# Minibinder variants against a DPANN HEPN domain-containing protein

The target was a HEPN domain-containing protein from the DPANN group of archaea, and the sequence used may represent a single domain. Its binding site combined helix, strand and loop residues, with aromatic and aliphatic side chains lying among charged ones.

Target sequence: MNKEASNNWELLPATEKNNYIEFHELAYKEDLRHSEKNIIDFPRWSIISGYYAMHDITKLFLAEKFNIKVSSPDIHSKTLDILEQAIIDKKLKEKLLGLLREAKTTYYNVERLKERALPILLRREKQERGKSQYYTQDFNIKTNINAQKSSYFLDEIVKPYILLIWGLLK

Starting binder sequence: MTTEEKKTIKRYQKAVDKLPKTKEKQRELAARIREVMRNATTQEYLRKASKALAKISRKIKAQ

Folding the sequences together gives this model.
């Protein structure tokens, strides 16, 4: 089976196109702003928001230039596959895919920690009301997610990716 | 797909099979296929145009 031909290229219907484009243009700007505001105090959420900004501008790009929407399931994998096929400039393609793959890895590590910690935090919150600093200390020590990591992610991965996609949108 | 859409797809498939050697002509061919995709109203037509575009990418990667 030819992987690149099968389920990744979904037509964006004309009746949806204006709303889809407007939504994702607003969304990537809001995601980026949220990531910037949270670098120091909420570095995990800064990383999550930054990753969403990368995907939102990519959806905007695919809609505008290729008449494509990307839908569940497997949005992240579909997006990578489509970009690999759609960008013909070898250097630009390798740069975009490299940034998005590194972002996906960083995001996935953050999401796995959230999934592990959430049931524990809910149980401990009932027992130790107002003692959230205990959970924060354990979380930070074991996760190594701090303002330096979120700042690197935003400045060296998210913003360069968005600038490259903006260049393709013009 | 209409008869005209089938003709358009065959024309671009042939153009991709004889891939232009310069980056400028490759970019121009890809841009023409993207315009076909932007104007597609059916899933089948869009997917066949996207296959032509993907083939450009594969041929360039194989260089």
């Amino acid at each position: 089976m030819n992987k690149e031909a099968s389920n990744n290229w979904e037509l964006l219907p004309a009746t949806e196109k204006n709303n889809y484009i407007e939504f994702h243009e607003l969304a990537y700007k809001e995601d980026l702003r949220h990531s910037e505001k949270n670098i120091i105090d909420f570095p995990r959420w800064s990383i999550i928001s930054g990753y969403y900004a990368m995907h939102d501008i990519t959806k905007l790009f695919l809609a505008e230039k290729f008449n494509i929407k990307v839908s569940s399931p497997d949005i992240h994998s579909k997006t990578l596959d489509i970009l690999e096929q759609a960008i013909i400039d070898k250097k630009l393609k390798e740069k975009l895919l490299g940034l998005l793959r590194e972002a996906k890895t960083t995001y996935y590590n953050v999401e796995r920690l959230k999934e592990r910690a959430l049931p524990i935090l809910l149980r401990r919150e009932k027992q130790e009301r107002g003692k959230s600093q205990y959970y924060t200390q354990d979380f930070n020590i074991k996760t190594n997610i701090n303002a330096q990591k979120s700042s690197y992610f935003l400045d060296e991965i998210v913003k360069p990716y968005i600038l490259l996609i903006w260049g393709l949108l013009k | 797909m209409t008869t005209e859409e089938k003709k358009t797809i065959k024309r671009y498939q042939k153009a991709v099979d004889k891939l232009p050697k310069t980056k400028e002509k490759q970019r121009e061919l890809a841009a023409r296929i993207r315009e076909v995709m932007r104007n597609a109203t059916t899933q089948e037509y869009l997917r066949k145009a996207s296959k032509a575009l993907a083939k450009i990418s594969r041929k360039i990667k194989a260089q």

The 63-residue minibinder used its second and third helices to cover target W9, F66 and I88. None of the binders was made or assayed, and all structures and binding effects were predictions. Each mutant was built on, and compared with, the best design up to that point, termed the baseline.

## The hydrophobic patch and its margins

S50→F, in binder helix 3, was predicted to impair binding. Serine had rested against target W9, whereas phenylalanine also reached target F66, I68, Q85 and A86. The binder docked differently, however, suggesting that the ring could not be accommodated in this background without disturbing the interface.

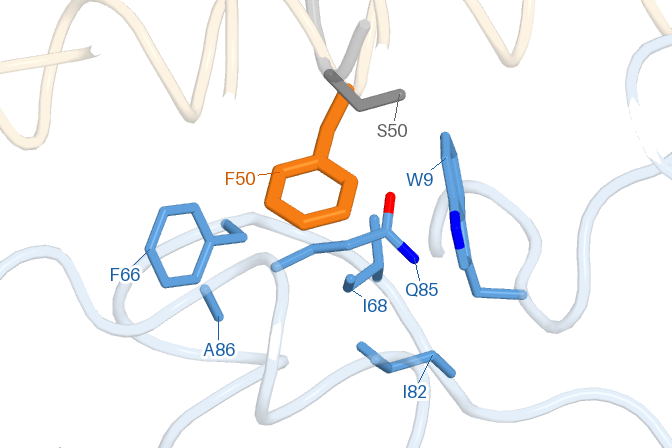
Binder S50→F near target W9, F66, I68, Q85 and A86, with the old side chain in gray, the new one in orange and target residues in blue. Throughout, dashed lines are the polar contacts of just the one model drawn; the text counts only contacts that most of the models share.

With M37→R in helix 2, predicted binding was far weaker. Methionine had lain against target W9 and F66, while its backbone hydrogen-bonded to target N67. The mutant could not be placed reliably, but burying a charge beside these aromatic rings would plausibly be costly.

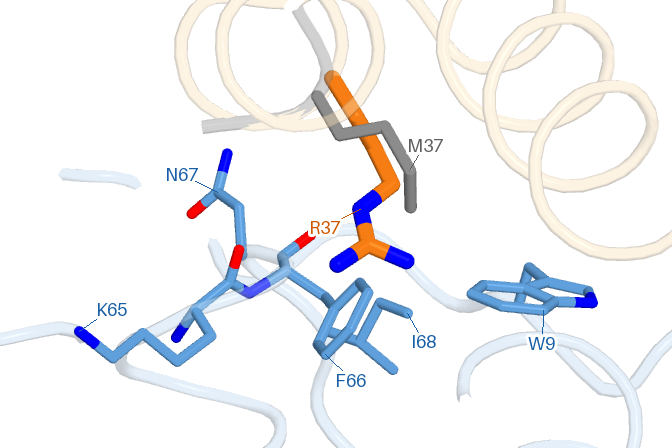
Binder M37→R overlaid on the baseline pose, with target W9, F66 and N67.

I56→V, in helix 3, was predicted to be strongly deleterious. Isoleucine had made hydrophobic contact with target I88, and no dependable binding mode emerged with valine. Being one carbon smaller, valine may have fallen short of that loop residue.

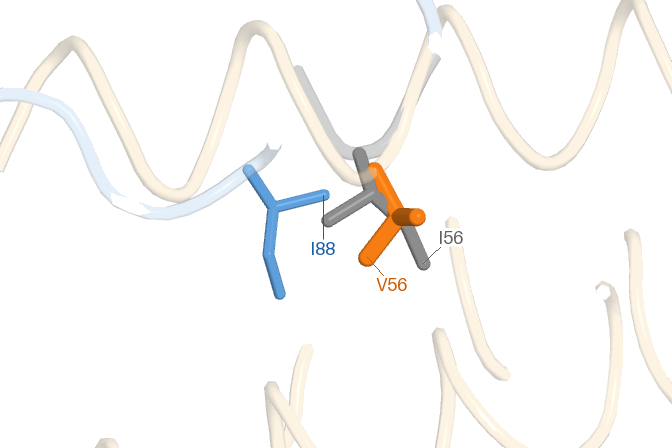
Binder I56→V superimposed on the baseline pose beside target I88.

Q43→S, early in helix 3, was predicted to impair binding severely. Glutamine had hydrogen-bonded to the backbone of target W9 and L11. The mutant's placement was uncertain, although serine was probably too short to reach this strand.

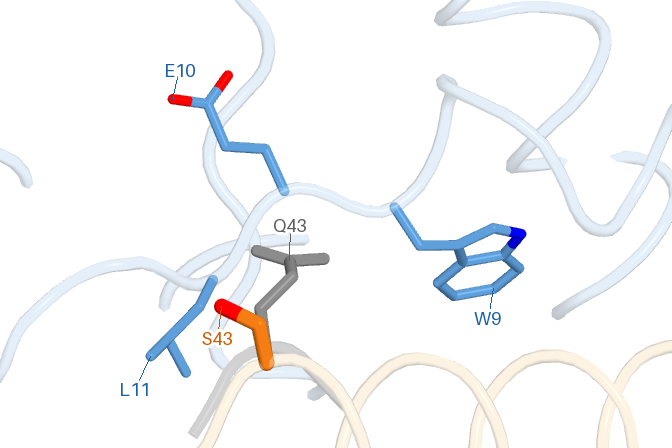
Binder Q43→S in the baseline pose, alongside target W9, E10 and L11.

Predicted binding was much weaker with R38→A in helix 2. Alanine preserved the backbone hydrogen bond to target N67 but lost the arginine's packing against target K65. The side chain therefore appeared to supply something the main chain alone could not.

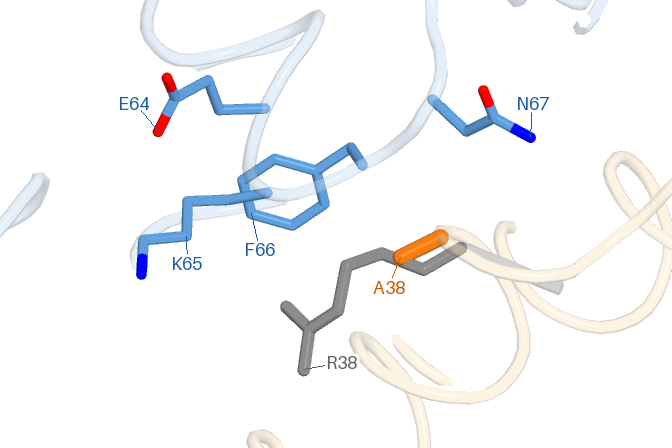
Binder R38→A with target E64, K65, F66 and N67.

R38→V was predicted to be highly deleterious. The model gave no trustworthy arrangement of the complex, leaving the fate of the contacts with target K65 and N67 unknown. Short, branched valine presumably could not match the reach of arginine.

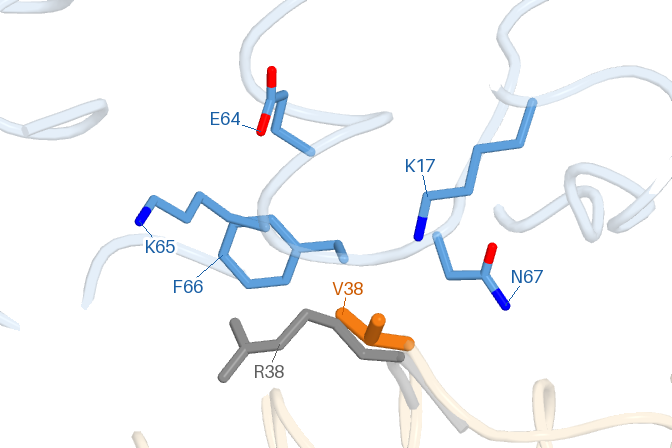
Binder R38→V mapped onto the baseline pose near target E64, K65 and N67.

I56→L was predicted to improve binding and was carried forward as the new baseline. Leucine only grazed target I88, against which isoleucine had packed, so direct contact did not explain the gain. Neighbouring binder S57, however, acquired hydrogen bonds to target K93 and the backbone of target E84. Keeping the side chain's size while moving its branch point may have let helix 3 settle more favorably.

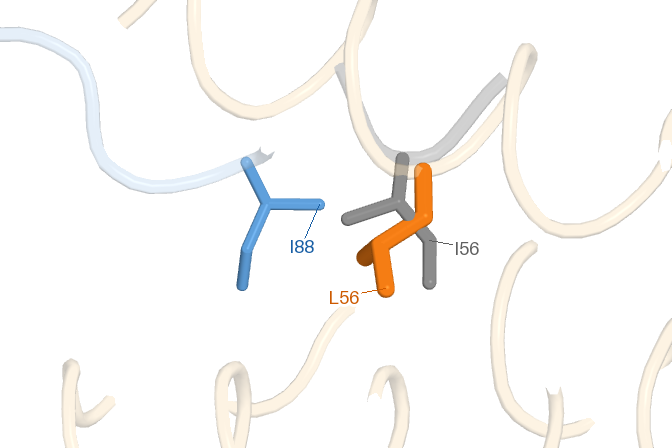
Binder I56→L next to target I88.

On the baseline containing L56, S50→F gave weaker predicted binding. Where serine had touched only target W9, phenylalanine met target W9, F66, I68, I82, Q85 and A86, and its backbone hydrogen-bonded to that tryptophan. The binding orientation again shifted, which may have outweighed the added packing.

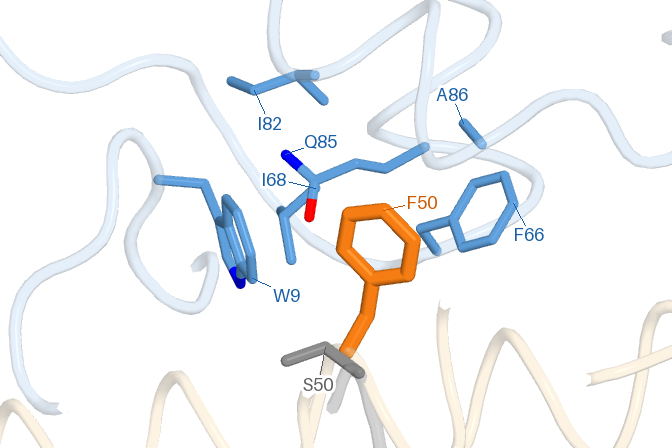
Binder S50→F with target W9, F66, I68, I82, Q85 and A86.

## The connecting loop and helix 2

T42→M, in the loop between binder helices 2 and 3, was predicted to impair binding greatly. Threonine had made only glancing contact with target L11, and the mutant had no well-defined position on the target. The contacts did not account for so large an effect; threonine may instead have helped shape the start of helix 3.

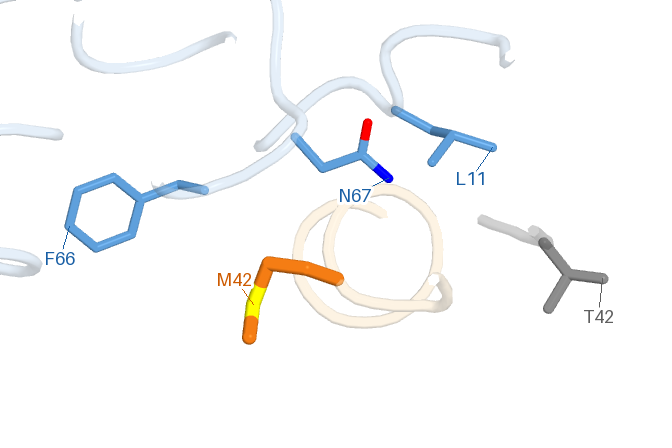
Binder T42→M overlaid on the baseline pose, with target L11, F66 and N67.

R38→Y made predicted binding far weaker. In this baseline, arginine lay along target K65 and hydrogen-bonded to its backbone. The tyrosine mutant could not be docked with confidence, possibly because a rigid ring could not follow the path of the flexible arginine.

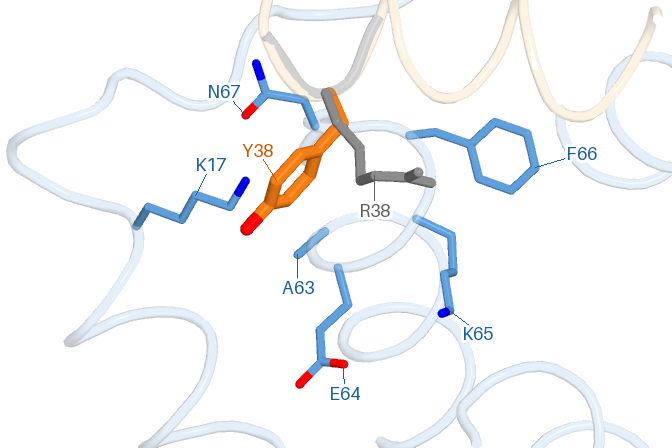
Binder R38→Y set in the baseline pose near target K17, E64, K65 and N67.

R34→F, a helical turn earlier, was predicted to be strongly deleterious. Arginine had leaned on target F66, an interaction suited to its long aliphatic stem and flat guanidinium group. Although phenylalanine can in principle pair with another aromatic ring, no reliable complex was obtained.

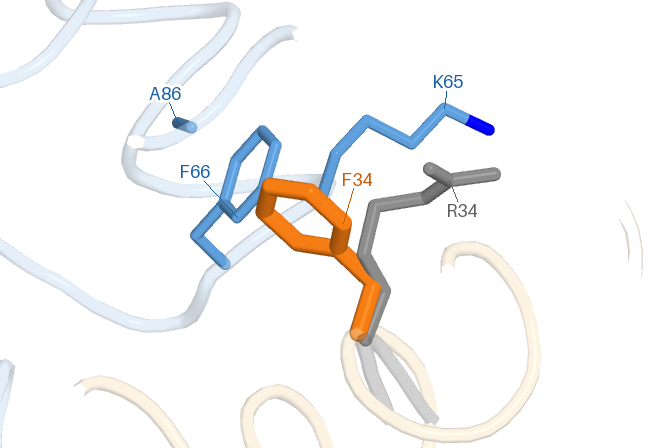
Binder R34→F superimposed on the baseline pose, with target K65, F66 and A86.

For R34→V, predicted binding was much weaker. Valine still contacted target F66, but binder R38 lost its hydrogen bond to the target K65 backbone, and binder L46 no longer met target N67. Together, the two replacements suggested that hydrophobicity was insufficient at position 34 and that arginine helped position the surrounding interface.

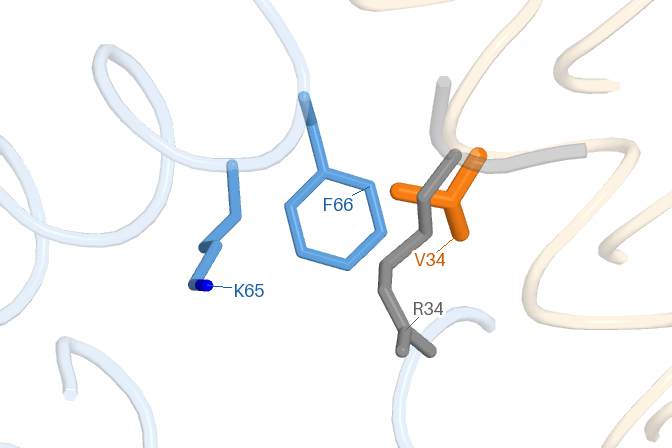
Binder R34→V beside target K65 and F66.

R27→D, in helix 2, was predicted to be beneficial and joined L56 in the baseline. Both side chains merely brushed target I88, but binder K23 gained a salt bridge with target D89. Replacing a positive charge one turn from that lysine may have relieved repulsion and helped orient it toward the target.

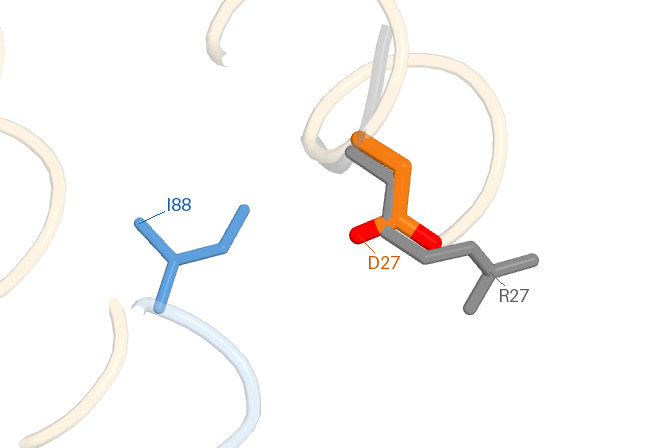
Binder R27→D near target I88.

## The tryptophan-bearing strand and the helical rim

On the baseline containing D27 + L56, S50→F gave stronger predicted binding and was retained. Phenylalanine kept the serine's contact with target W9 and added target Q85 and A86, without extending to target F66 and I68 as it had earlier. Binder R47 now lay against target W9 and hydrogen-bonded to its backbone, and binder Q43 met target E10.

In exchange, binder M37 lost contact with target W9, binder Q43 lost its hydrogen bond to that residue's backbone, and binder L46 parted from target N67. The only sequence difference from the previous F50 mutant was R27→D, so the benefit depended on that change, perhaps because the added salt bridge steadied the binder's orientation.

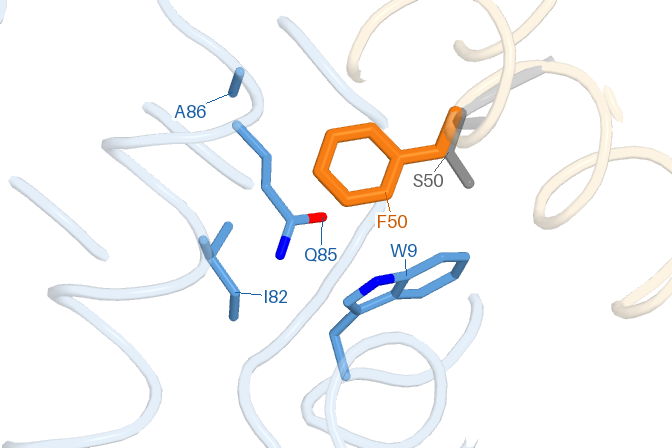
Binder S50→F with target W9, I82, Q85 and A86.

R47→K, in helix 3, was predicted to be roughly neutral, and arginine stayed in the baseline. Lysine maintained the packing on target W9 but lacked the arginine's hydrogen bonds to the backbone of target S6 and W9. Those bonds thus seemed dispensable when a long, basic side chain still covered the ring.

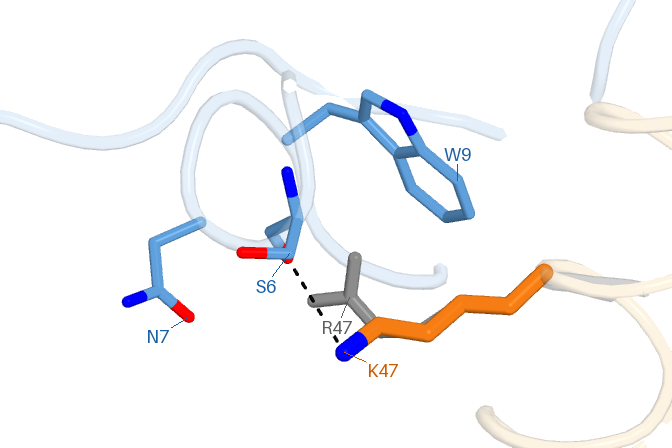
Binder R47→K alongside target S6, N7 and W9.

R38→H was predicted to impair binding and was not kept. Histidine hydrogen-bonded to the backbone of target E64, and binder S57 gained contact with target I88. These additions apparently did not make up for losing the arginine's packing and hydrogen bonding at target K65.

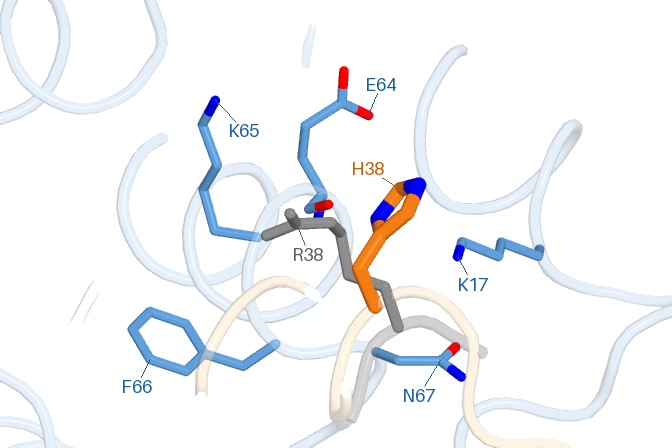
Binder R38→H near target K17, E64, K65 and N67.

## The interface as a whole

The best design overall carried R27→D + S50→F + I56→L. Its predicted binding was far stronger than that of the starting binder, and its interface was modelled with confidence.

Final binder sequence: MTTEEKKTIKRYQKAVDKLPKTKEKQDELAARIREVMRNATTQEYLRKAFKALAKLSRKIKAQ

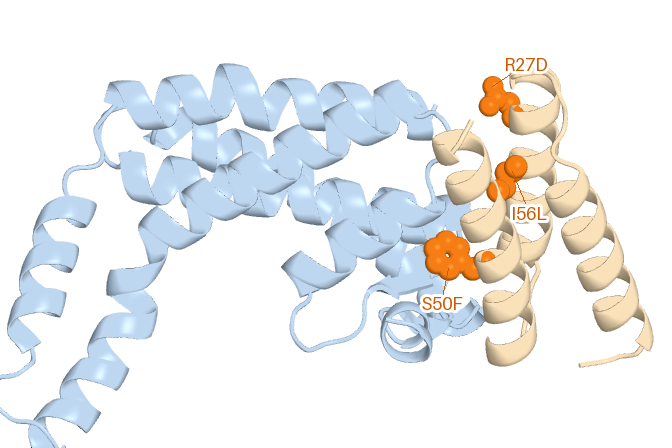
The final complex, with the target in pale blue, the binder in pale orange and the changed binder side chains D27, F50 and L56 as orange spheres.

The predictions favored a hydrophobic binder face. Binder M37 and L53 covered target F66, binder L46 and F50 covered target W9, and binder A30, L56 and I60 gathered around target I88. Leucine was preferred at position 56, and phenylalanine was favored at position 50 only once binder D27 was present.

Around this face, the predictions favored long polar side chains. Binder R34 rested on target F66, binder R38 engaged target K65, and binder Q43 reached the backbone of target L11, while either arginine or lysine served at binder position 47. Binder S57 hydrogen-bonded to target K93 and the backbone of target E84 and I87, and binder K23 and K61 formed salt bridges with target D89 and E84, respectively.

Among binder changes, the predictions disfavored arginine at position 37, methionine at position 42, shorter side chains at positions 43 and 56, and every replacement tried for R34 or R38. Extra contacts alone did not ensure stronger predicted binding, particularly when a bulky side chain gained them with a shift in the binder's orientation.